Tuning a nanobody against an archaeal DUF1844 protein

The starting design is a nanobody (VHH) that sits across a largely helical surface of a DUF1844 domain-containing protein from a Candidatus Bathyarchaeota archaeon. All structures and outcomes here are computed, so they forecast binding and do not measure it.

Target sequence: MSDPSGQPVELLQLDIEEILQFFISVTSTKSVLYLGANLTADQEPNKDLEKARISIDTTRMLVETLKPLISKEEAKQLNEVVSNLQLAYVKEAD

Starting nanobody: QVQLVESGGGLVQAEGSLRLSCLVSGDLGFAYLLGWYRQAPGKQREFVARITHLDITSYADSVRGRFTISKDNSKKTLYLQMGSLQPEDTAVYYCRLIKGGSYWGQGTQVTVSS

Predicted structure:
């Protein structure tokens, strides 16, 4: 993983595990934002439960795809992230 | 523009400990991965540990149980607590940020003597 080039398609130079982890980070963050959270003082609330559902489901599918490539301990952590997002969705949907 | 500056490397006896730091300057924003990689002489750079902005951690098998990655958001600092160090941990350690693209620090040398 040493590529000094810094090119316009830099994501394509990442290994698939790194890509999946990054996308999990993005979709789990979108999930939290769509549930109405503010992650920084500058961030606008963007509550949207329909998109929250979509982003949570996407996060779950990405985690399932990543599991064969990671340790059982990391898989447990990611399962907890998904479970917590699903619980938060239920709480916001009522 | 993001810059990463590592510190905390040095010479340590086998079974010793070190704590590496990486100061991140610039905007981190949201949805990023921070991590540590290392490169021993004549070898390719290899993954050591990673932490997401949600504190999800990953470790290479060779360091699991001995190294702990963490971060301090208020100080924009990434840490690697390295314990039970062995000569094979000798390498230049690099801080990395993945946020759309990839950014690297300059590296800090860790030397573990037997």
């Amino acid at each position: 993983m040493s590529d000094p080039s810094g090119q316009p398609v830099e994501l394509l130079q990442l290994d698939i595990e790194e890509i999946l982890q990054f996308f999990i980070s993005v979709t789990s963050t979108k999930s939290v934002l769509y549930l109405g959270a503010n992650l920084t003082a500058d961030q606008e609330p963007n509550k949207d439960l329909e998109k929250a559902r979509i982003s949570i489901d996407t996060t779950r599918m990405l985690v399932e795809t990543l599991k064969p490539l990671i340790s059982k301990e990391e898989a447990k952590q990611l399962n907890e992230v998904v479970s917590n997002l699903q619980l938060a969705y239920v709480k916001e949907a009522d | 523009q993001v810059q990463l500056v590592e510190s905390g490397g040095g010479l340590v006896q086998a079974e010793g400990s070190l704590r590496l730091s990486c100061l991140v300057s610039g905007d981190l924003g949201f949805a990023y991965l921070l991590g540590w990689y290392r490169q021993a002489p004549g070898k390719q750079r290899e993954f050591v540990a990673r932490i997401t902005h949600l504190d999800i951690t990953s470790y290479a098998d060779s360091v699991r149980g001995r190294f702990t990655i963490s971060k301090d958001n208020s100080k924009k600092t990434l840490y690697l607590q390295m314990g039970s160090l062995q000569p094979e941990d000798t390498a230049v350690y690099y801080c990395r940020l993945i946020k759309g693209g990839s950014y690297w620090g300059q590296g800090t040398q860790v030397t573990v003597s037997s």

Numbering runs sequentially along each chain, without an antibody scheme. In CDR1, Phe30, Ala31 and Leu33 rest on target Thr29, Val26 and Gln21/Phe22, respectively. In CDR2, His53 hydrogen-bonds to target Ser25 and Thr29, while Ile56, Thr57 and Ser58 lie along the target helix carrying Glu74 and Gln77. CDR3 puts Ile98 against target Leu14 and Phe22, and Arg96 in a salt bridge with target Glu18. Framework Tyr37 and Arg64 hydrogen-bond to target Glu18 and Ser71.

Substitutions are always in the nanobody. Each design is made from, and compared with, the best one so far, called the parent.

1. Leu33Glu + Ile98Ala changes a CDR1 residue packed on target Gln21 and Phe22 and a CDR3 residue packed on target Leu14 and Phe22. Predicted binding is much weaker, and no reliable pose emerges. Both substitutions strip hydrophobic cover from Phe22, and the glutamate adds negative charge near target Glu18, so either could be responsible.

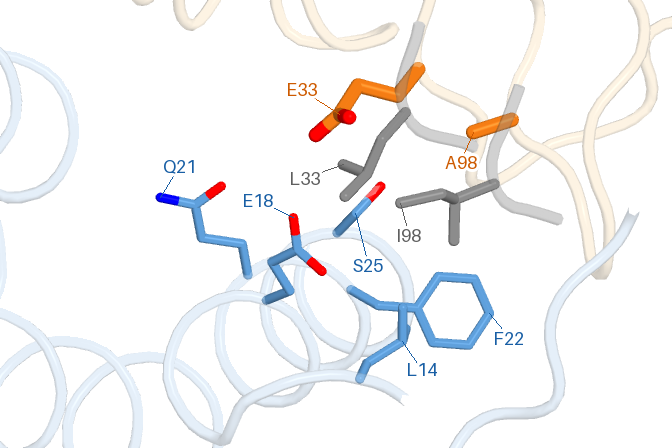
Leu33Glu + Ile98Ala near target Leu14, Glu18, Gln21 and Phe22, with old side chains gray, new ones orange and target residues blue. Dashes in these pictures mark polar contacts in a single prediction; the text goes by what most predictions agree on, which may be fewer bonds.

2. Ala31Leu + His53Pro replaces the alanine on target Val26 and the histidine bonded to target Ser25 and Thr29. The prediction is about level, so the parent stays. Leu31 reaches Thr29 as well as Val26, but proline cannot make the histidine's hydrogen bonds. The pose shifts, bringing binder Tyr32 and Thr52 onto Ser25 while Ile56 loses packing. Gains and losses may simply cancel.

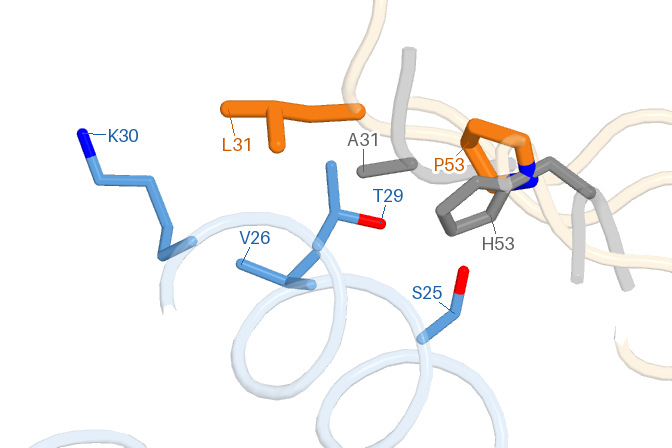
Ala31Leu + His53Pro beside target Ser25, Val26 and Thr29.

3. Tyr32Phe + Ile56Thr alters a CDR1 tyrosine that grazes target Ser25 and a CDR2 isoleucine lying on target Gln77, Leu78 and Val81. The calculation has no real preference, and neither is kept. Phe32 remains peripheral, while Thr56 holds Gln77 and Leu78 but gives up Val81. A smaller branched side chain appears adequate at 56.

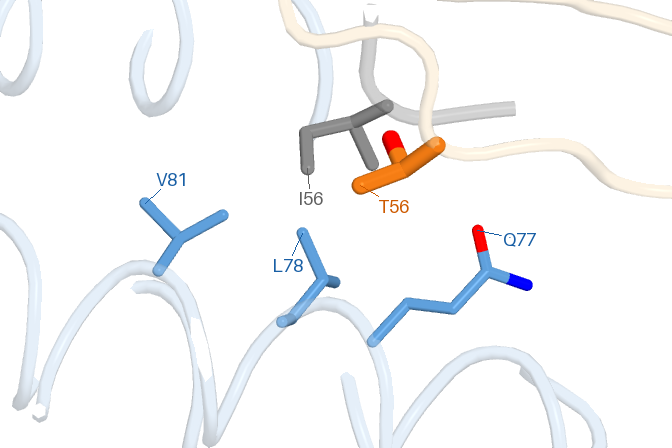
Ile56Thr with target Gln77, Leu78 and Val81.

4. Phe30Asn + Ile56Leu swaps the ring resting on target Thr29 and, again, the isoleucine on target Gln77, Leu78 and Val81. This design comes out behind in the prediction, without a dependable pose. Asparagine offers little nonpolar surface, and leucine branches farther from the backbone than isoleucine. Either might spoil the fit.

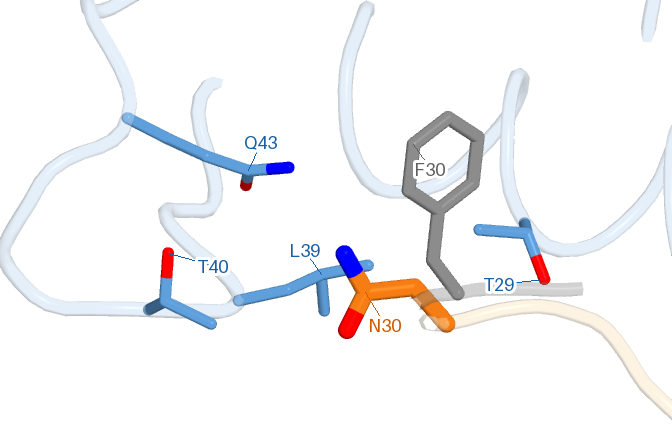
Phe30Asn near target Thr29, Leu39 and Thr40.

5. Arg50Ser + Thr57His acts on CDR2, where Arg50 only brushes target Glu18 and Gln21 and Thr57 hydrogen-bonds to target Gln77 through backbone and side chain. The calculation strongly disfavors the pair and cannot place the nanobody with confidence. Losing a positive charge near Glu18 could matter, as could crowding Gln77 with a ring.

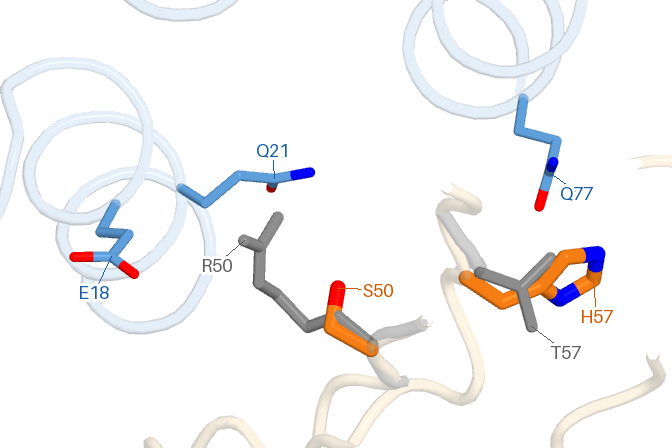
Arg50Ser + Thr57His, overlaid on the parent's pose, with target Glu18, Gln21 and Gln77.

6. Gly100Leu adds a side chain in CDR3, where the glycine makes only glancing contact with target Leu11 and Phe22. Predicted binding is weaker, and the pose becomes uncertain. Hydrophobic neighbors do not guarantee room for a leucine, and the loop may need backbone angles that glycine adopts most easily.

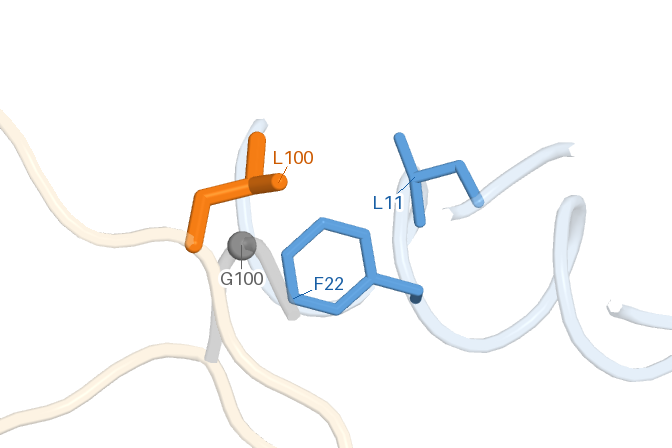
Gly100Leu beside target Leu11 and Phe22.

7. Tyr32Lys + Thr57Arg puts positive charges in place of the tyrosine skimming target Ser25 and the threonine bonded to target Gln77. The design is disfavored by the calculation, with no trustworthy pose to inspect. Both designs with a large residue at 57 have now lost ground, which hints at limited space, although each carries another substitution.

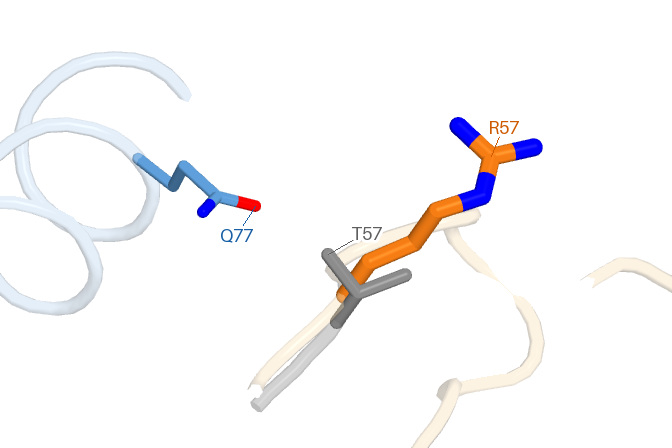
Thr57Arg next to target Gln77.

8. Thr57Ser removes just a methyl group from that same partner of target Gln77. Predicted binding is essentially unchanged, and the parent keeps its threonine. Ser57 only grazes target Glu74 and Gln77, so the threonine's hydrogen bonds seem to contribute little at this stage.

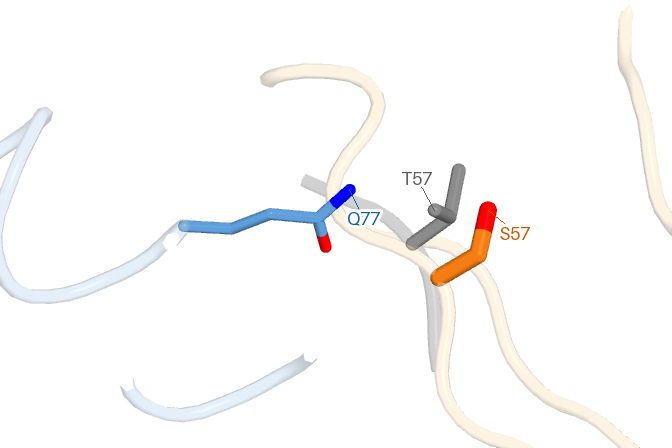
Thr57Ser next to target Gln77.

9. His53Asn changes the CDR2 residue that packs on target Ser25 and hydrogen-bonds to it and to Thr29. The modelled interface improves, and this design becomes the parent. Asn53 keeps the bonds to both residues without the ring's packing. A compact amide, able to donate and accept hydrogen bonds, may fit these small hydroxyl-bearing side chains more comfortably.

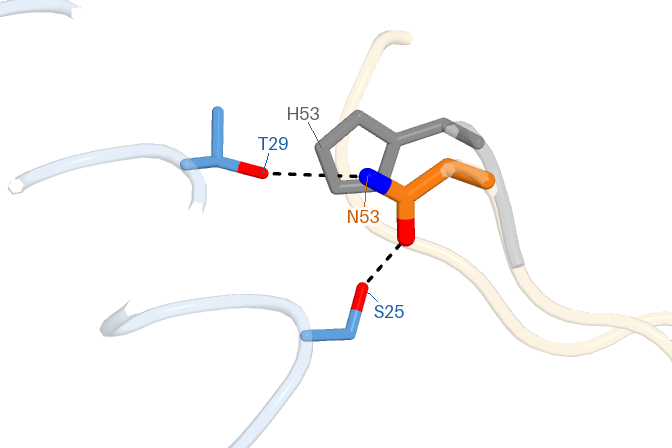
His53Asn with target Ser25 and Thr29.

10. Ile98Phe enlarges the CDR3 side chain on target Leu14 and Phe22. It comes out ahead in the prediction and is carried forward. Phe98 also reaches target Leu11, probably filling this hydrophobic patch more completely. The pose shifts too: binder Arg50 gains a salt bridge with target Glu18 and the Phe30 backbone bonds to target Thr29, while Asn53 lets go of Thr29 and Ile56 leaves target Val81.

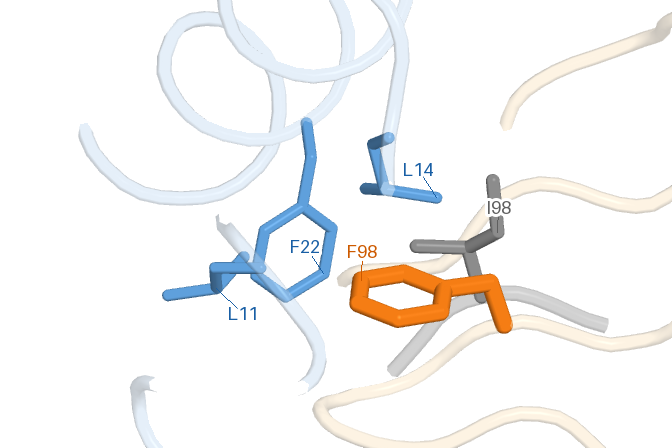
Ile98Phe among target Leu11, Leu14 and Phe22.

11. Ser58Asp replaces a CDR2 hydroxyl that hydrogen-bonds to target Glu74. The modelled interface deteriorates sharply. Asp58 now lies against Glu74, so a hydrogen bond has been traded for adjacent negative charges. Repulsion is the likely cause, and binder Asn53 regaining its bond to target Thr29 does not make up for it.

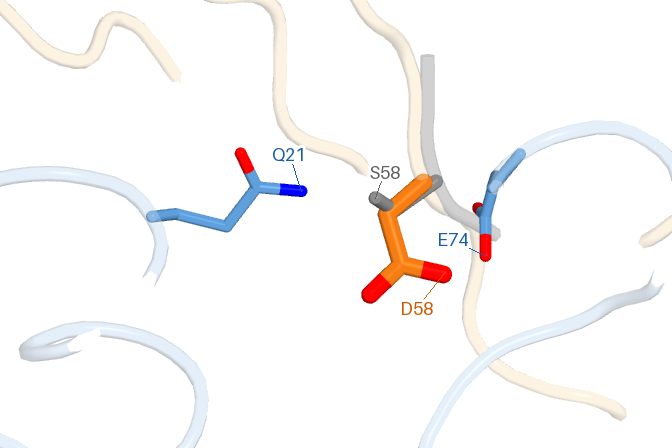
Ser58Asp with target Gln21 and Glu74.

12. Gly100Ser makes a small addition to the glycine, which in this parent lightly touches target Gln7, Glu10 and Phe22. The design falls behind in the prediction. Ser100 makes no persistent contact with the target. Since a small polar residue and a large nonpolar one both cost something, glycine's backbone freedom is a plausible explanation.

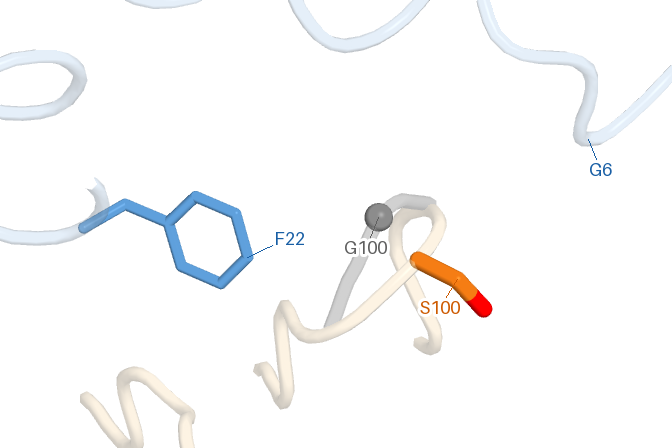
Gly100Ser near target Gly6 and Phe22.

13. Ile56Val + Gly101Tyr trims the residue now packed on target Glu74, Gln77 and Leu78 and enlarges a CDR3 glycine at the edge of target Glu10. Predicted binding is stronger, and both substitutions enter the parent. Val56 keeps the same partners, and Tyr101 still only brushes Glu10. Binder Asn53 and Thr57 recover hydrogen bonds to target Thr29 and Gln77, so CDR2 may seat better, but neither substitution can be credited alone.

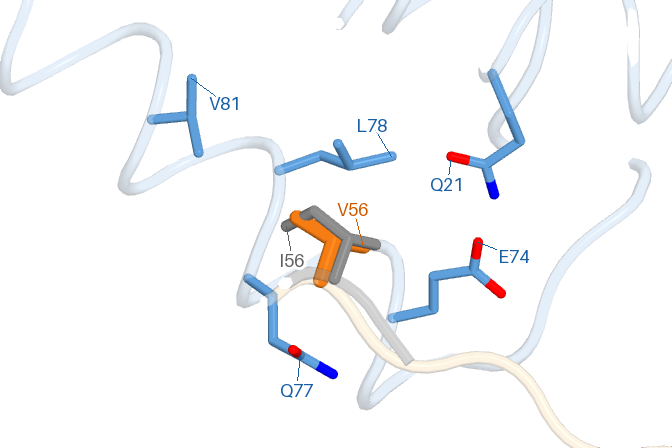
Ile56Val with target Glu74, Gln77, Leu78 and Val81.

14. Phe98Leu takes away the ring that now lies on target Glu10, Leu11, Leu14 and Phe22. This design comes out far behind in the prediction. Leu98 retains the hydrophobic partners but loses Glu10. Binder Ser102 trades its side-chain bond to Glu10 for a backbone bond with target Val9, and binder Leu33 comes off target Glu18. Hydrophobicity alone seems insufficient, and the ring's size and flat shape probably matter.

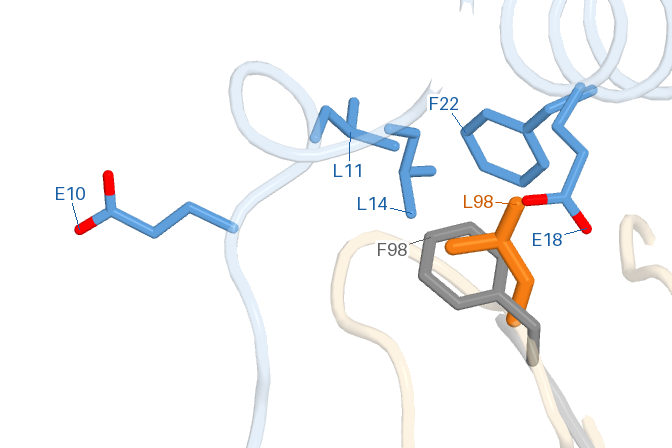
Phe98Leu among target Glu10, Leu11, Leu14 and Phe22.

15. Asp55Thr + Gly100Leu changes a CDR2 aspartate that skims target Gln77 and the glycine near target Glu10 and Phe22. Predicted binding is much weaker. Both new residues stay marginal, with Leu100 adding only a slight touch on target Leu11, so the contacts do not explain the drop. The result fits the earlier losses at 100, though Thr55 may contribute.

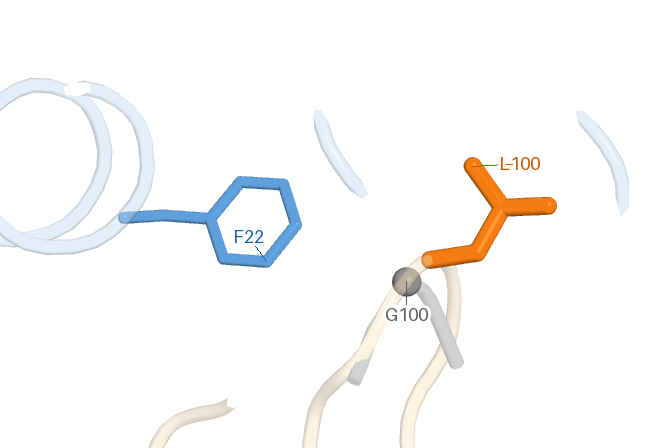
Gly100Leu beside target Phe22.

16. Asn53Thr + Phe98Val replaces the amide bonded to target Ser25 and Thr29 and the ring spanning target Glu10, Leu11, Leu14 and Phe22. The pair is heavily disfavored by the calculation. Thr53 loses the hydrogen bonds, Val98 reaches only Leu14 and Phe22, and binder Ser102 again turns toward target Val9. The likeness to Phe98Leu suggests that the missing ring accounts for at least part of the loss.

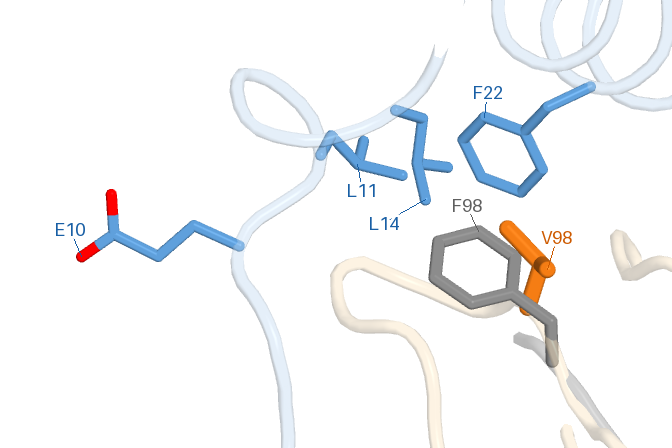
Phe98Val with target Glu10, Leu11, Leu14 and Phe22.

17. Tyr32Phe + Tyr101Phe deletes the hydroxyls of tyrosines in light contact with the target, Tyr32 at Phe22 and Ser25, and Tyr101 at Glu10. The modelled interface holds steady, and the parent is retained. Both rings remain on the fringe, with Phe101 also grazing target Asp3. Neither hydroxyl appears to do much.

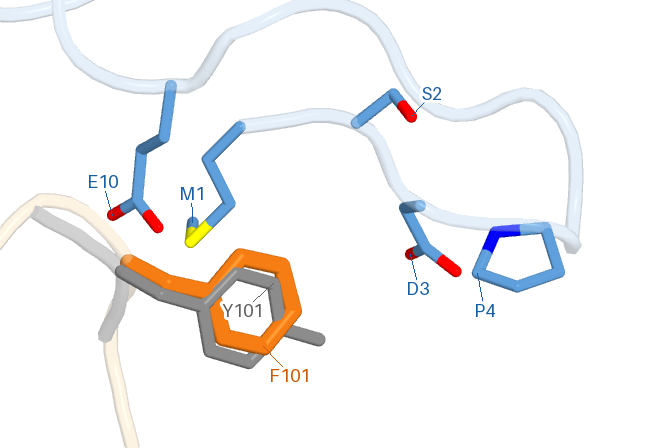
Tyr101Phe near target Asp3, Pro4 and Glu10.

18. Phe98Asp + Ser102Asp puts acids in CDR3, replacing the ring on the target's Leu11/Leu14/Phe22 patch and a serine whose backbone and side chain bond to target Glu10. The modelled interface deteriorates greatly. Asp98 hardly engages the patch, and Asp102 rests on target Val9 with the Glu10 bonds gone. Carboxylates are costly to bury, and Glu10 probably repels them too.

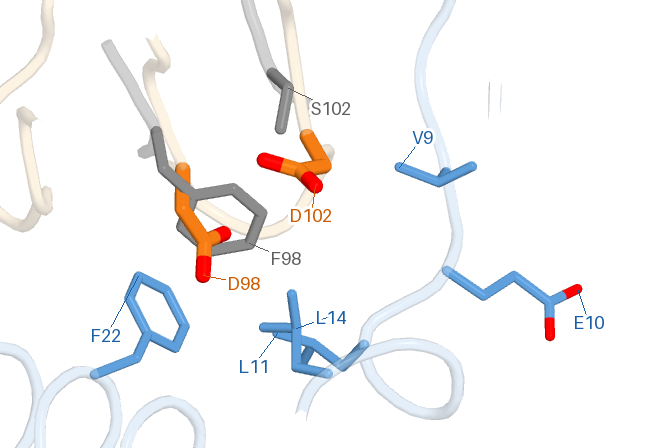
Phe98Asp + Ser102Asp with target Val9, Glu10, Leu11, Leu14 and Phe22.

19. Phe30Ile + Ser58Tyr changes the CDR1 residue now packed on target Leu39 and Thr40, its backbone bonded to Thr29, and the serine bonded to target Glu74. The calculation favors this design, and both substitutions are kept. Ile30 preserves the backbone bond and packs on Thr29 and Leu39. Tyr58 spreads over target Gln21, Leu66, Ile70 and Glu74, while binder Tyr59 and Arg64 gain hydrogen bonds to target Glu74 and Ser71. The tyrosine plausibly covers nonpolar surface that serine cannot reach, but its share of the gain is not isolated.

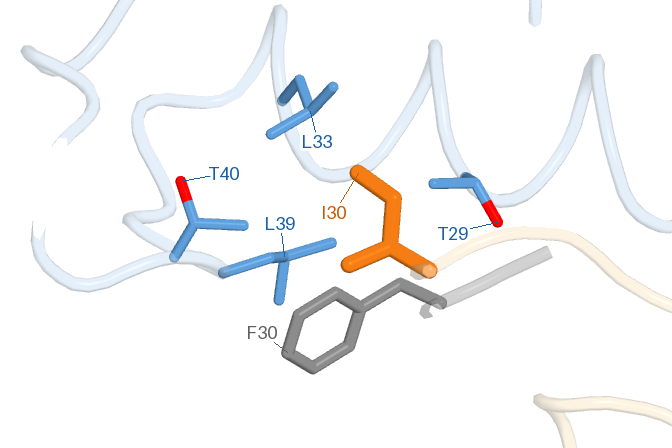
Phe30Ile near target Thr29, Leu33, Leu39 and Thr40.

The best design overall carries Phe30Ile + His53Asn + Ile56Val + Ser58Tyr + Ile98Phe + Gly101Tyr. Its predicted binding is far stronger than that of the starting design, and its interface is modelled with confidence.

Final nanobody: QVQLVESGGGLVQAEGSLRLSCLVSGDLGIAYLLGWYRQAPGKQREFVARITNLDVTYYADSVRGRFTISKDNSKKTLYLQMGSLQPEDTAVYYCRLFKGYSYWGQGTQVTVSS

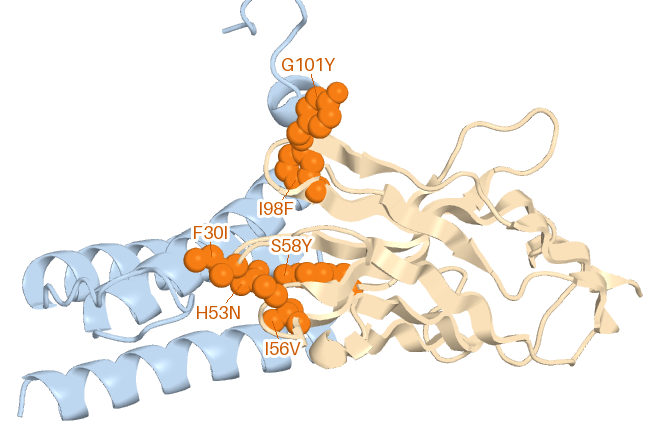
The final complex, with the target pale blue, the nanobody pale orange and side chains that differ from the start as orange spheres.

What does this target want? The predictions most clearly favor phenylalanine at binder position 98, covering target Leu11, Leu14 and Phe22, with binder Leu33 alongside. They also favor asparagine at 53, bonding to target Ser25 and Thr29, and glycine at 100. With less certainty, since they arrive in pairs, they favor tyrosine at 58 against target Leu66 and Ile70, a compact branched residue at 56, isoleucine at 30 and an aromatic at 101. Position 57 tolerates serine as well as threonine.

Around this packing, the modelled binder meets the target's acids with positive charges and hydrogen-bond donors: Tyr37, Arg50 and Arg96 at target Glu18, Arg96 and Ser102 at target Glu10, and Arg64 at target Glu74. The predictions argue against aspartate at 58, smaller residues at 98 and adding a side chain at 100. On evidence from paired substitutions only, they also discourage acids at 33 and 102 and bulk at 57.